The starting design is an antibody Fv that sits against the helices of its target, the lactose-specific IIa component of a PTS system from Erysipelotrichaceae. The heavy chain makes most of the contact, with the light chain touching one edge.

Target sequence: MKKEDLQIVAFQMISYAGEAVAAYVEALKLFRAGQIEESRKKYELGNENLNLCHTKQMEVIVKESNGENVPYSLVMTHAQDHYSTAYNLQLLCKIFMDKED

Starting design: VH: QVQLQQSGSELVRPGASVKLSCKASGYAFAYHLMHWVKQRPGQGLEWIGTIMPVIEEIYYDEKFKNKATLTVDTSSSTAFMQLSSLTSEDSAVYFCTRVTPGSKSVYNLDYWGQGTLVTVSA VL: QAVVTQESALTTSPGETVTLTCRSSTGAVTTDNDPNWVQEKPDHFFTGLIGDEGSRVPGVPARFSGSLIGHKAALTITGAQTEDESVYFCALRYKTRWVFGGGTKLTVL

Binder residues carry the prefix H: or L: for the heavy or light chain, and residues without a prefix belong to the target. Numbering runs sequentially along each chain. All the structures and binding outcomes here are computed, and none has been measured.

In CDR-H1, H:Tyr31 lies against Ile14, Gly18 and His82 and makes a backbone hydrogen bond to Ser15, while H:His32 hydrogen-bonds to Glu19. H:Leu33, H:Met52 and H:Tyr59 gather around Phe11, and H:Ile55 rests on Val75 and His78. In CDR-H3, H:Pro101 covers Ser15 and Tyr16, H:Val106 meets Gln12, and H:Tyr107 meets Ile8. From CDR-L3, L:Lys95 reaches Glu4.

Each variant is made from the best design so far, called the parent sequence, and compared with it.

It seems from the prediction that the H:G102S variant binds the target about as strongly as the parent sequence. The glycine in CDR-H3 only grazes Tyr16, whereas the serine makes a backbone hydrogen bond to it. That bond brings no clear benefit, and H:Gly102 stays.

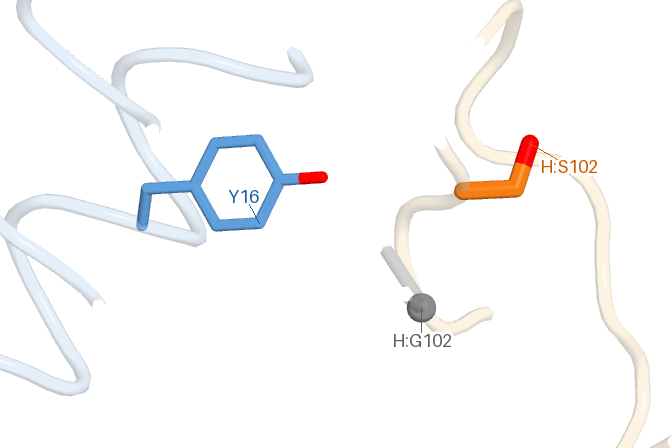
H:G102S beside Tyr16, with the old side chain in gray, the new one in orange and target residues in blue. The close-ups each come from a single predicted structure, whose polar contacts are dashed; the text follows the consensus of the predictions, so the two can differ.

The binder bearing L:K95G is predicted to stick to the target better than the parent sequence. The lysine lay against Glu4, which the glycine hardly reaches, and H:Tyr107 also loses its contact with Ile8. The contacts alone don't explain the gain, but a long side chain may be awkward here, or glycine may let CDR-L3 settle more comfortably. This variant becomes the parent sequence.

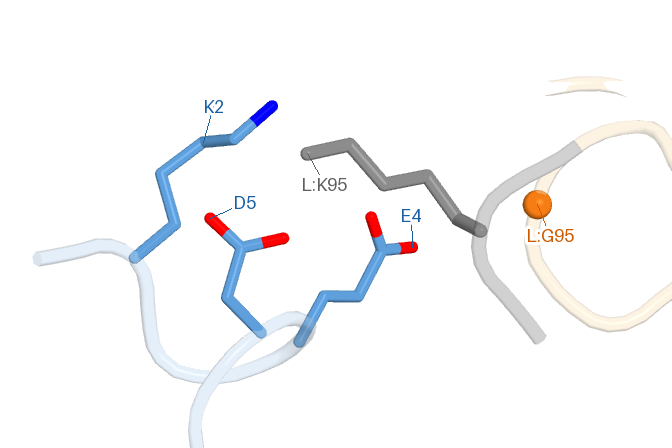
L:K95G with the target's Lys2, Glu4 and Asp5.

Should H:V54D and H:I55V be adopted, the target is expected to be held about equally tightly. In CDR-H2, H:Val54 only brushed Ile14 and His82. The aspartate packs against Ile14 and His78 and hydrogen-bonds to His78 and His82, which are natural partners for a carboxylate. H:Glu57 also gains a hydrogen bond to Gln7. Shortening H:Ile55 to valine, however, gives up Val75. The gains and the loss may cancel, and neither mutation is kept.

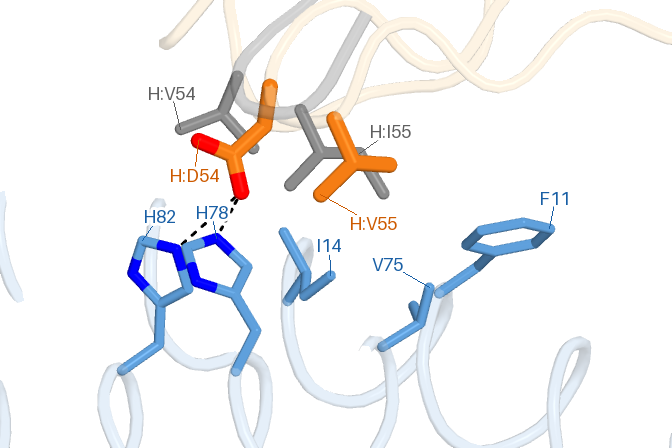
H:V54D and H:I55V with Phe11, Ile14, Val75, His78 and His82.

The variant combining H:A28M, H:E57K and H:G102E appears in the model to bind far less strongly than the parent sequence. The methionine reaches Ale22's side chain, where the alanine only skimmed Glu19. The lysine lies on Phe11 as the glutamate did, the new H:Glu102 makes a backbone hydrogen bond to Tyr16, and H:Tyr107 returns to Ile8. Nothing here accounts for so large a drop. The charge changes at H:57 and H:102 are plausible suspects, but their effects can't be separated, and all three mutations are dropped.

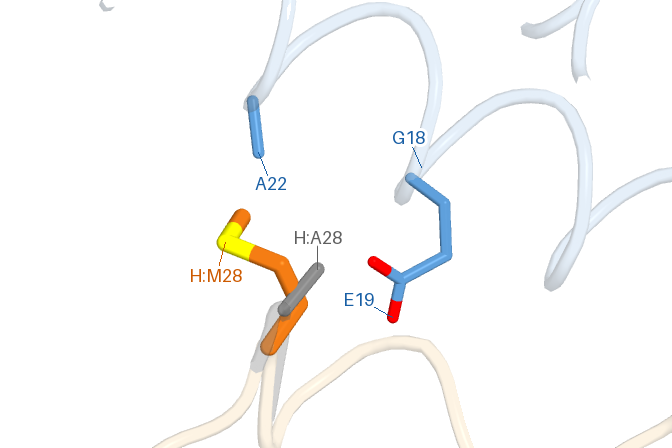
H:A28M with Gly18, Glu19 and Ala22.

The binder bearing H:S103I, H:S105H and H:V106F is computed to stick worse than the parent sequence. Neither serine had a steady contact with the target. The isoleucine finds none either, while the histidine makes a backbone hydrogen bond to Gln12. The phenylalanine keeps the valine's contact with Gln12 and adds Phe11. So much added bulk may strain CDR-H3, though no single mutation can be blamed. The parent sequence is unchanged.

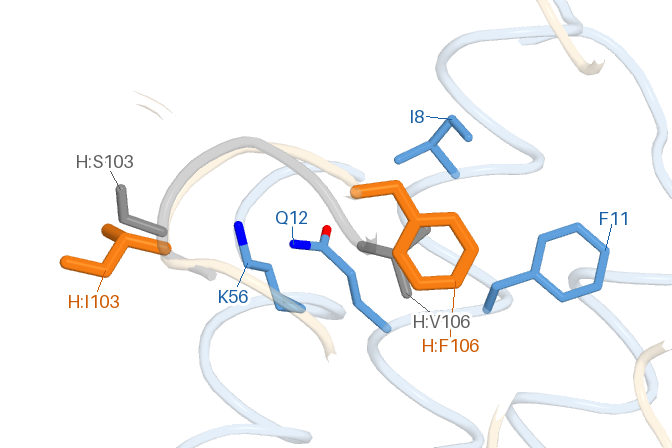
H:V106F and H:S103I with Ile8, Phe11, Gln12 and Lys56.

Should H:P101S be adopted, the model predicts a weaker hold on the target. The proline ring covers both Ser15 and Tyr16, while serine keeps only Tyr16, and H:Tyr107 regains Ile8. In this setting, the smaller contact or the loss of proline's rigidity may be costly. The mutation is not kept.

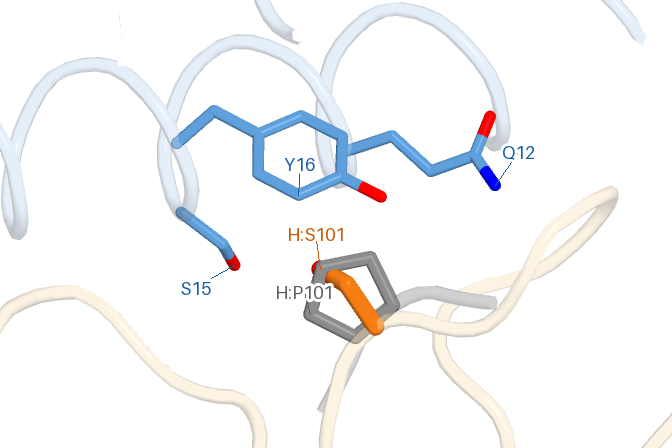
H:P101S with Gln12, Ser15 and Tyr16.

The H:V106L variant seems, by prediction, to bind about as strongly as the parent sequence. Leucine retains the valine's contact with Gln12 and extends to Ile8, which H:Tyr107 also touches again. There appears to be room for a slightly longer aliphatic side chain but little reward for it, so valine stays.

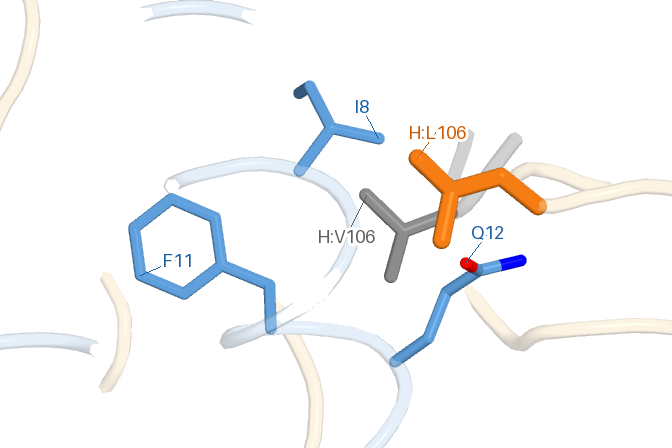
H:V106L with Ile8, Phe11 and Gln12.

The binder bearing H:Y31I, H:L33K and H:K104I is predicted to stick far worse than the parent sequence. The model cannot place it reliably on the target, so its new contacts are unknown. H:Lys104 had no steady contact to lose, but H:Tyr31 spanned Ile14, Gly18 and His82, and H:Leu33 lay on Phe11. Removing the broad ring and putting a charge beside a hydrophobic patch could each do harm. All three mutations are discarded.

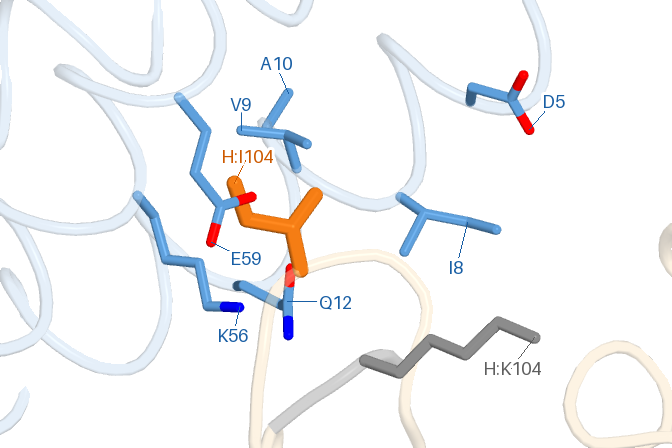
H:K104I, with the variant laid onto the earlier design's pose, shown with target residues including Ile8, Gln12, Lys56 and Glu59.

Should H:Y27L and H:Y31L be adopted, the target is expected to be held far more weakly. Again no trustworthy pose emerges. H:Tyr27 had no lasting contact with the target, although it may support the shape of CDR-H1. The change shared with the previous variant is the loss of H:Tyr31, which suggests that an aliphatic side chain can't replace a flat ring lying over the helix at Gly18. Neither variant tests that alone. Both tyrosines stay.

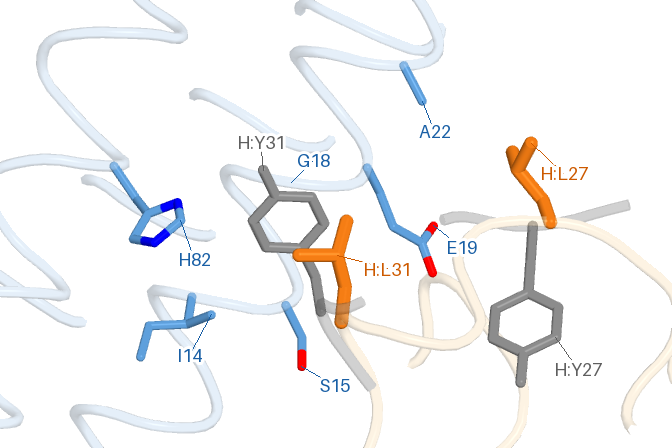
H:Y31L and H:Y27L with Ile14, Ser15, Gly18, Glu19, Ala22 and His82.

It seems from the model that the variant with H:P101H and H:S103H binds less strongly than the parent sequence. H:His101 covers Ser15 and Tyr16 as the proline did, and H:His103 makes a backbone hydrogen bond to Lys56 where the serine had no steady partner. H:Tyr107 regains Ile8, but H:Tyr31 loses Ile14. The larger residues may nudge the binder out of its seat, and they are not carried forward.

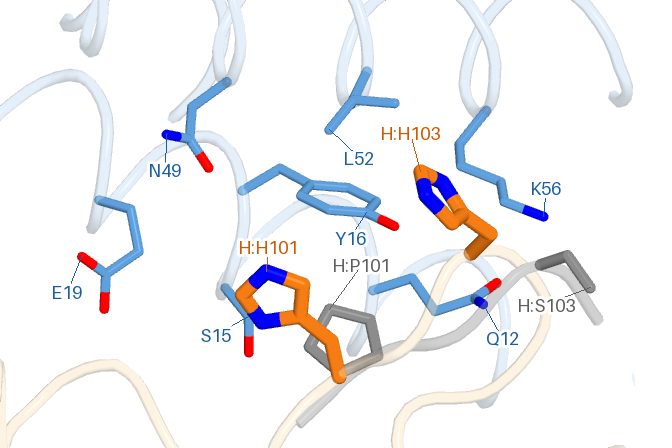
H:P101H and H:S103H with target residues including Ser15, Tyr16, Leu52 and Lys56.

The binder bearing H:A28L, H:V54D and H:S103Q is predicted to stick better than the parent sequence. Leucine packs against Glu19 and Ala22, filling space that alanine left open, although H:His32 no longer packs against Glu19. The aspartate again replaces the valine's glancing contacts with hydrogen bonds to His78 and His82, this time with H:Ile55 intact. The glutamine only brushes Glu48 and Leu52. The leucine and aspartate offer the likeliest explanation, but the credit belongs to the group, and this variant becomes the parent sequence.

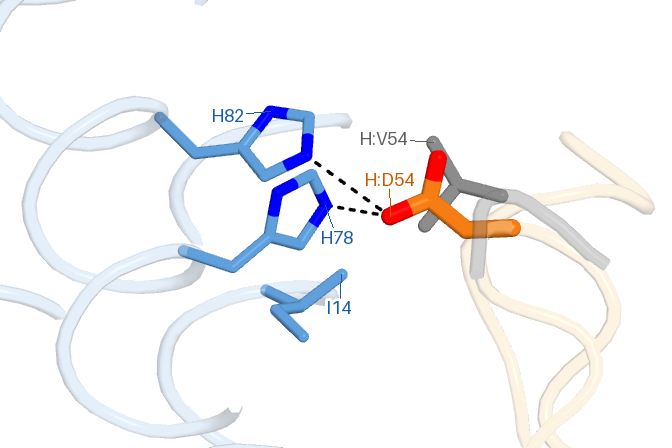
H:V54D with Ile14, His78 and His82.

Should H:P101S and L:E53D be adopted, the model expects the target to be held more tightly. As before, serine keeps Tyr16 and gives up the proline's contact with Ser15. In CDR-L2, neither glutamate nor aspartate has a steady contact with the target. The contacts therefore don't explain the gain, and H:P101S alone was unfavorable earlier. The difference could come from L:E53D or from the mutations adopted since, such as the nearby H:Gln103. Both mutations join the parent sequence.

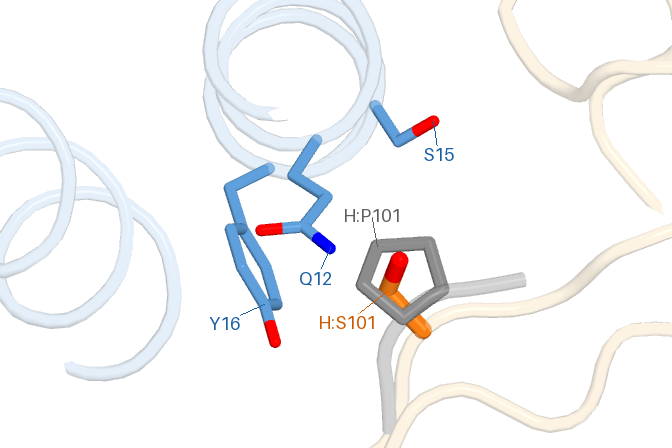
H:P101S with Gln12, Ser15 and Tyr16.

The variant with H:V99D and H:N108L appears in the prediction to bind less strongly than the parent sequence. Neither CDR-H3 position has a steady target contact before or after, yet the interface shifts. H:Ser105 gains a backbone hydrogen bond to Gln12, and H:Tyr107 packs against Ile8 and hydrogen-bonds to its backbone. Meanwhile H:Val106 leaves Gln12, and L:Arg93 loses its salt bridge with Asp5. The mutations probably act through the shape of the loop, and neither is kept.

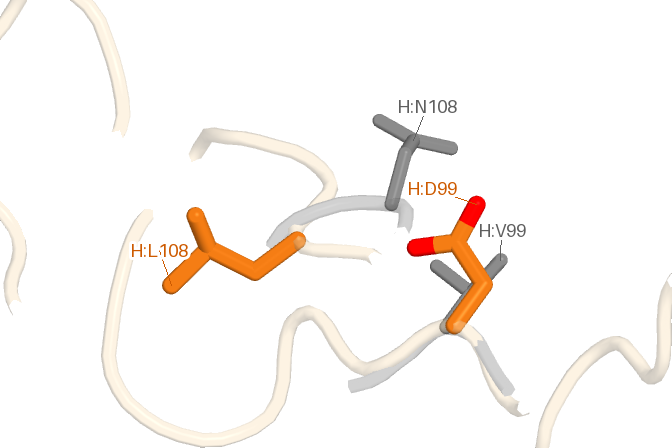
H:V99D and H:N108L, with no target residue close enough to be drawn.

The binder bearing H:V99D alone is computed to stick worse than the parent sequence. The position still makes no steady contact. H:Gln103 gains a backbone hydrogen bond to Tyr16 and H:Lys104 a salt bridge with Glu48, but H:Ser101 and H:Gly102 both lose Tyr16, and H:Val106 again loses Gln12. A charge near the base of CDR-H3 seems enough to rearrange the loop, so H:Val99 remains.

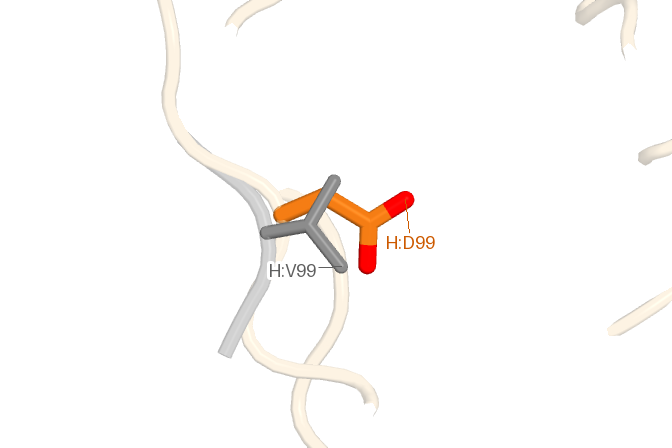
H:V99D, with no target residue near enough to be shown.

Should L:G95F be adopted, the predicted hold on the target is far weaker. Glycine only skims Glu4 and Ile8, whereas phenylalanine presses against Lys2 and Glu4, and the salt bridge between L:Arg93 and Asp5 disappears. A large hydrophobic ring is a poor match for this charged end of the target and may push CDR-L3 aside. That fits the earlier gain from removing the lysine, and glycine stays.

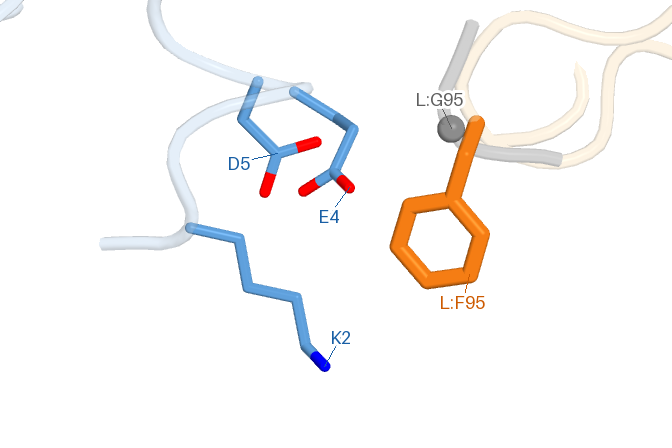
L:G95F with the target's Lys2, Glu4 and Asp5.

The best design overall carries H:A28L, H:V54D, H:P101S, H:S103Q, L:E53D and L:K95G. It is predicted to bind far better than the starting design, and its interface is modelled with confidence.

Final design: VH: QVQLQQSGSELVRPGASVKLSCKASGYLFAYHLMHWVKQRPGQGLEWIGTIMPDIEEIYYDEKFKNKATLTVDTSSSTAFMQLSSLTSEDSAVYFCTRVTSGQKSVYNLDYWGQGTLVTVSA VL: QAVVTQESALTTSPGETVTLTCRSSTGAVTTDNDPNWVQEKPDHFFTGLIGDDGSRVPGVPARFSGSLIGHKAALTITGAQTEDESVYFCALRYGTRWVFGGGTKLTVL

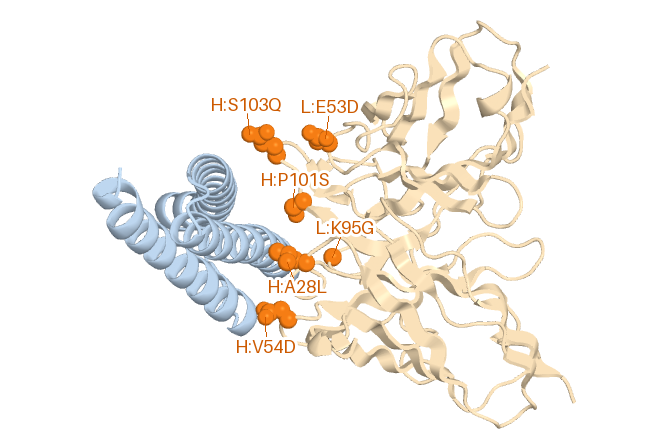
The whole final complex, with the target in pale blue, the binder in pale orange and the side chains that differ from the start as orange spheres.

For this target, the predictions favor a binder that covers the hydrophobic patch at Phe11 and Ile14 and meets the polar residues around it. H:Leu33, H:Met52 and H:Tyr59 supply nonpolar surface for Phe11, H:Tyr31 lays an aromatic ring over Ile14 and Gly18, and H:Ile55 reaches Val75 and His78. Around that core, the favored design offers a carboxylate at H:54 to His78 and His82, a leucine at H:28 to Glu19 and Ala22, and a hydrogen bond from H:His32 to Glu19, though none of these was tested alone.

In CDR-H3, small residues at H:101 and H:102 sit against Tyr16, with the merit of serine at H:101 depending on the surrounding sequence, and valine or leucine at H:106 suits Gln12. On the light chain, the predictions favor glycine at L:95, with L:Arg93 paired to Asp5 and L:Thr96 against Glu4. They argue against bulk at L:95 and aspartate at H:99 and, less directly, against replacing H:Tyr31, putting a charge at H:33 or adding several large side chains to CDR-H3 at once.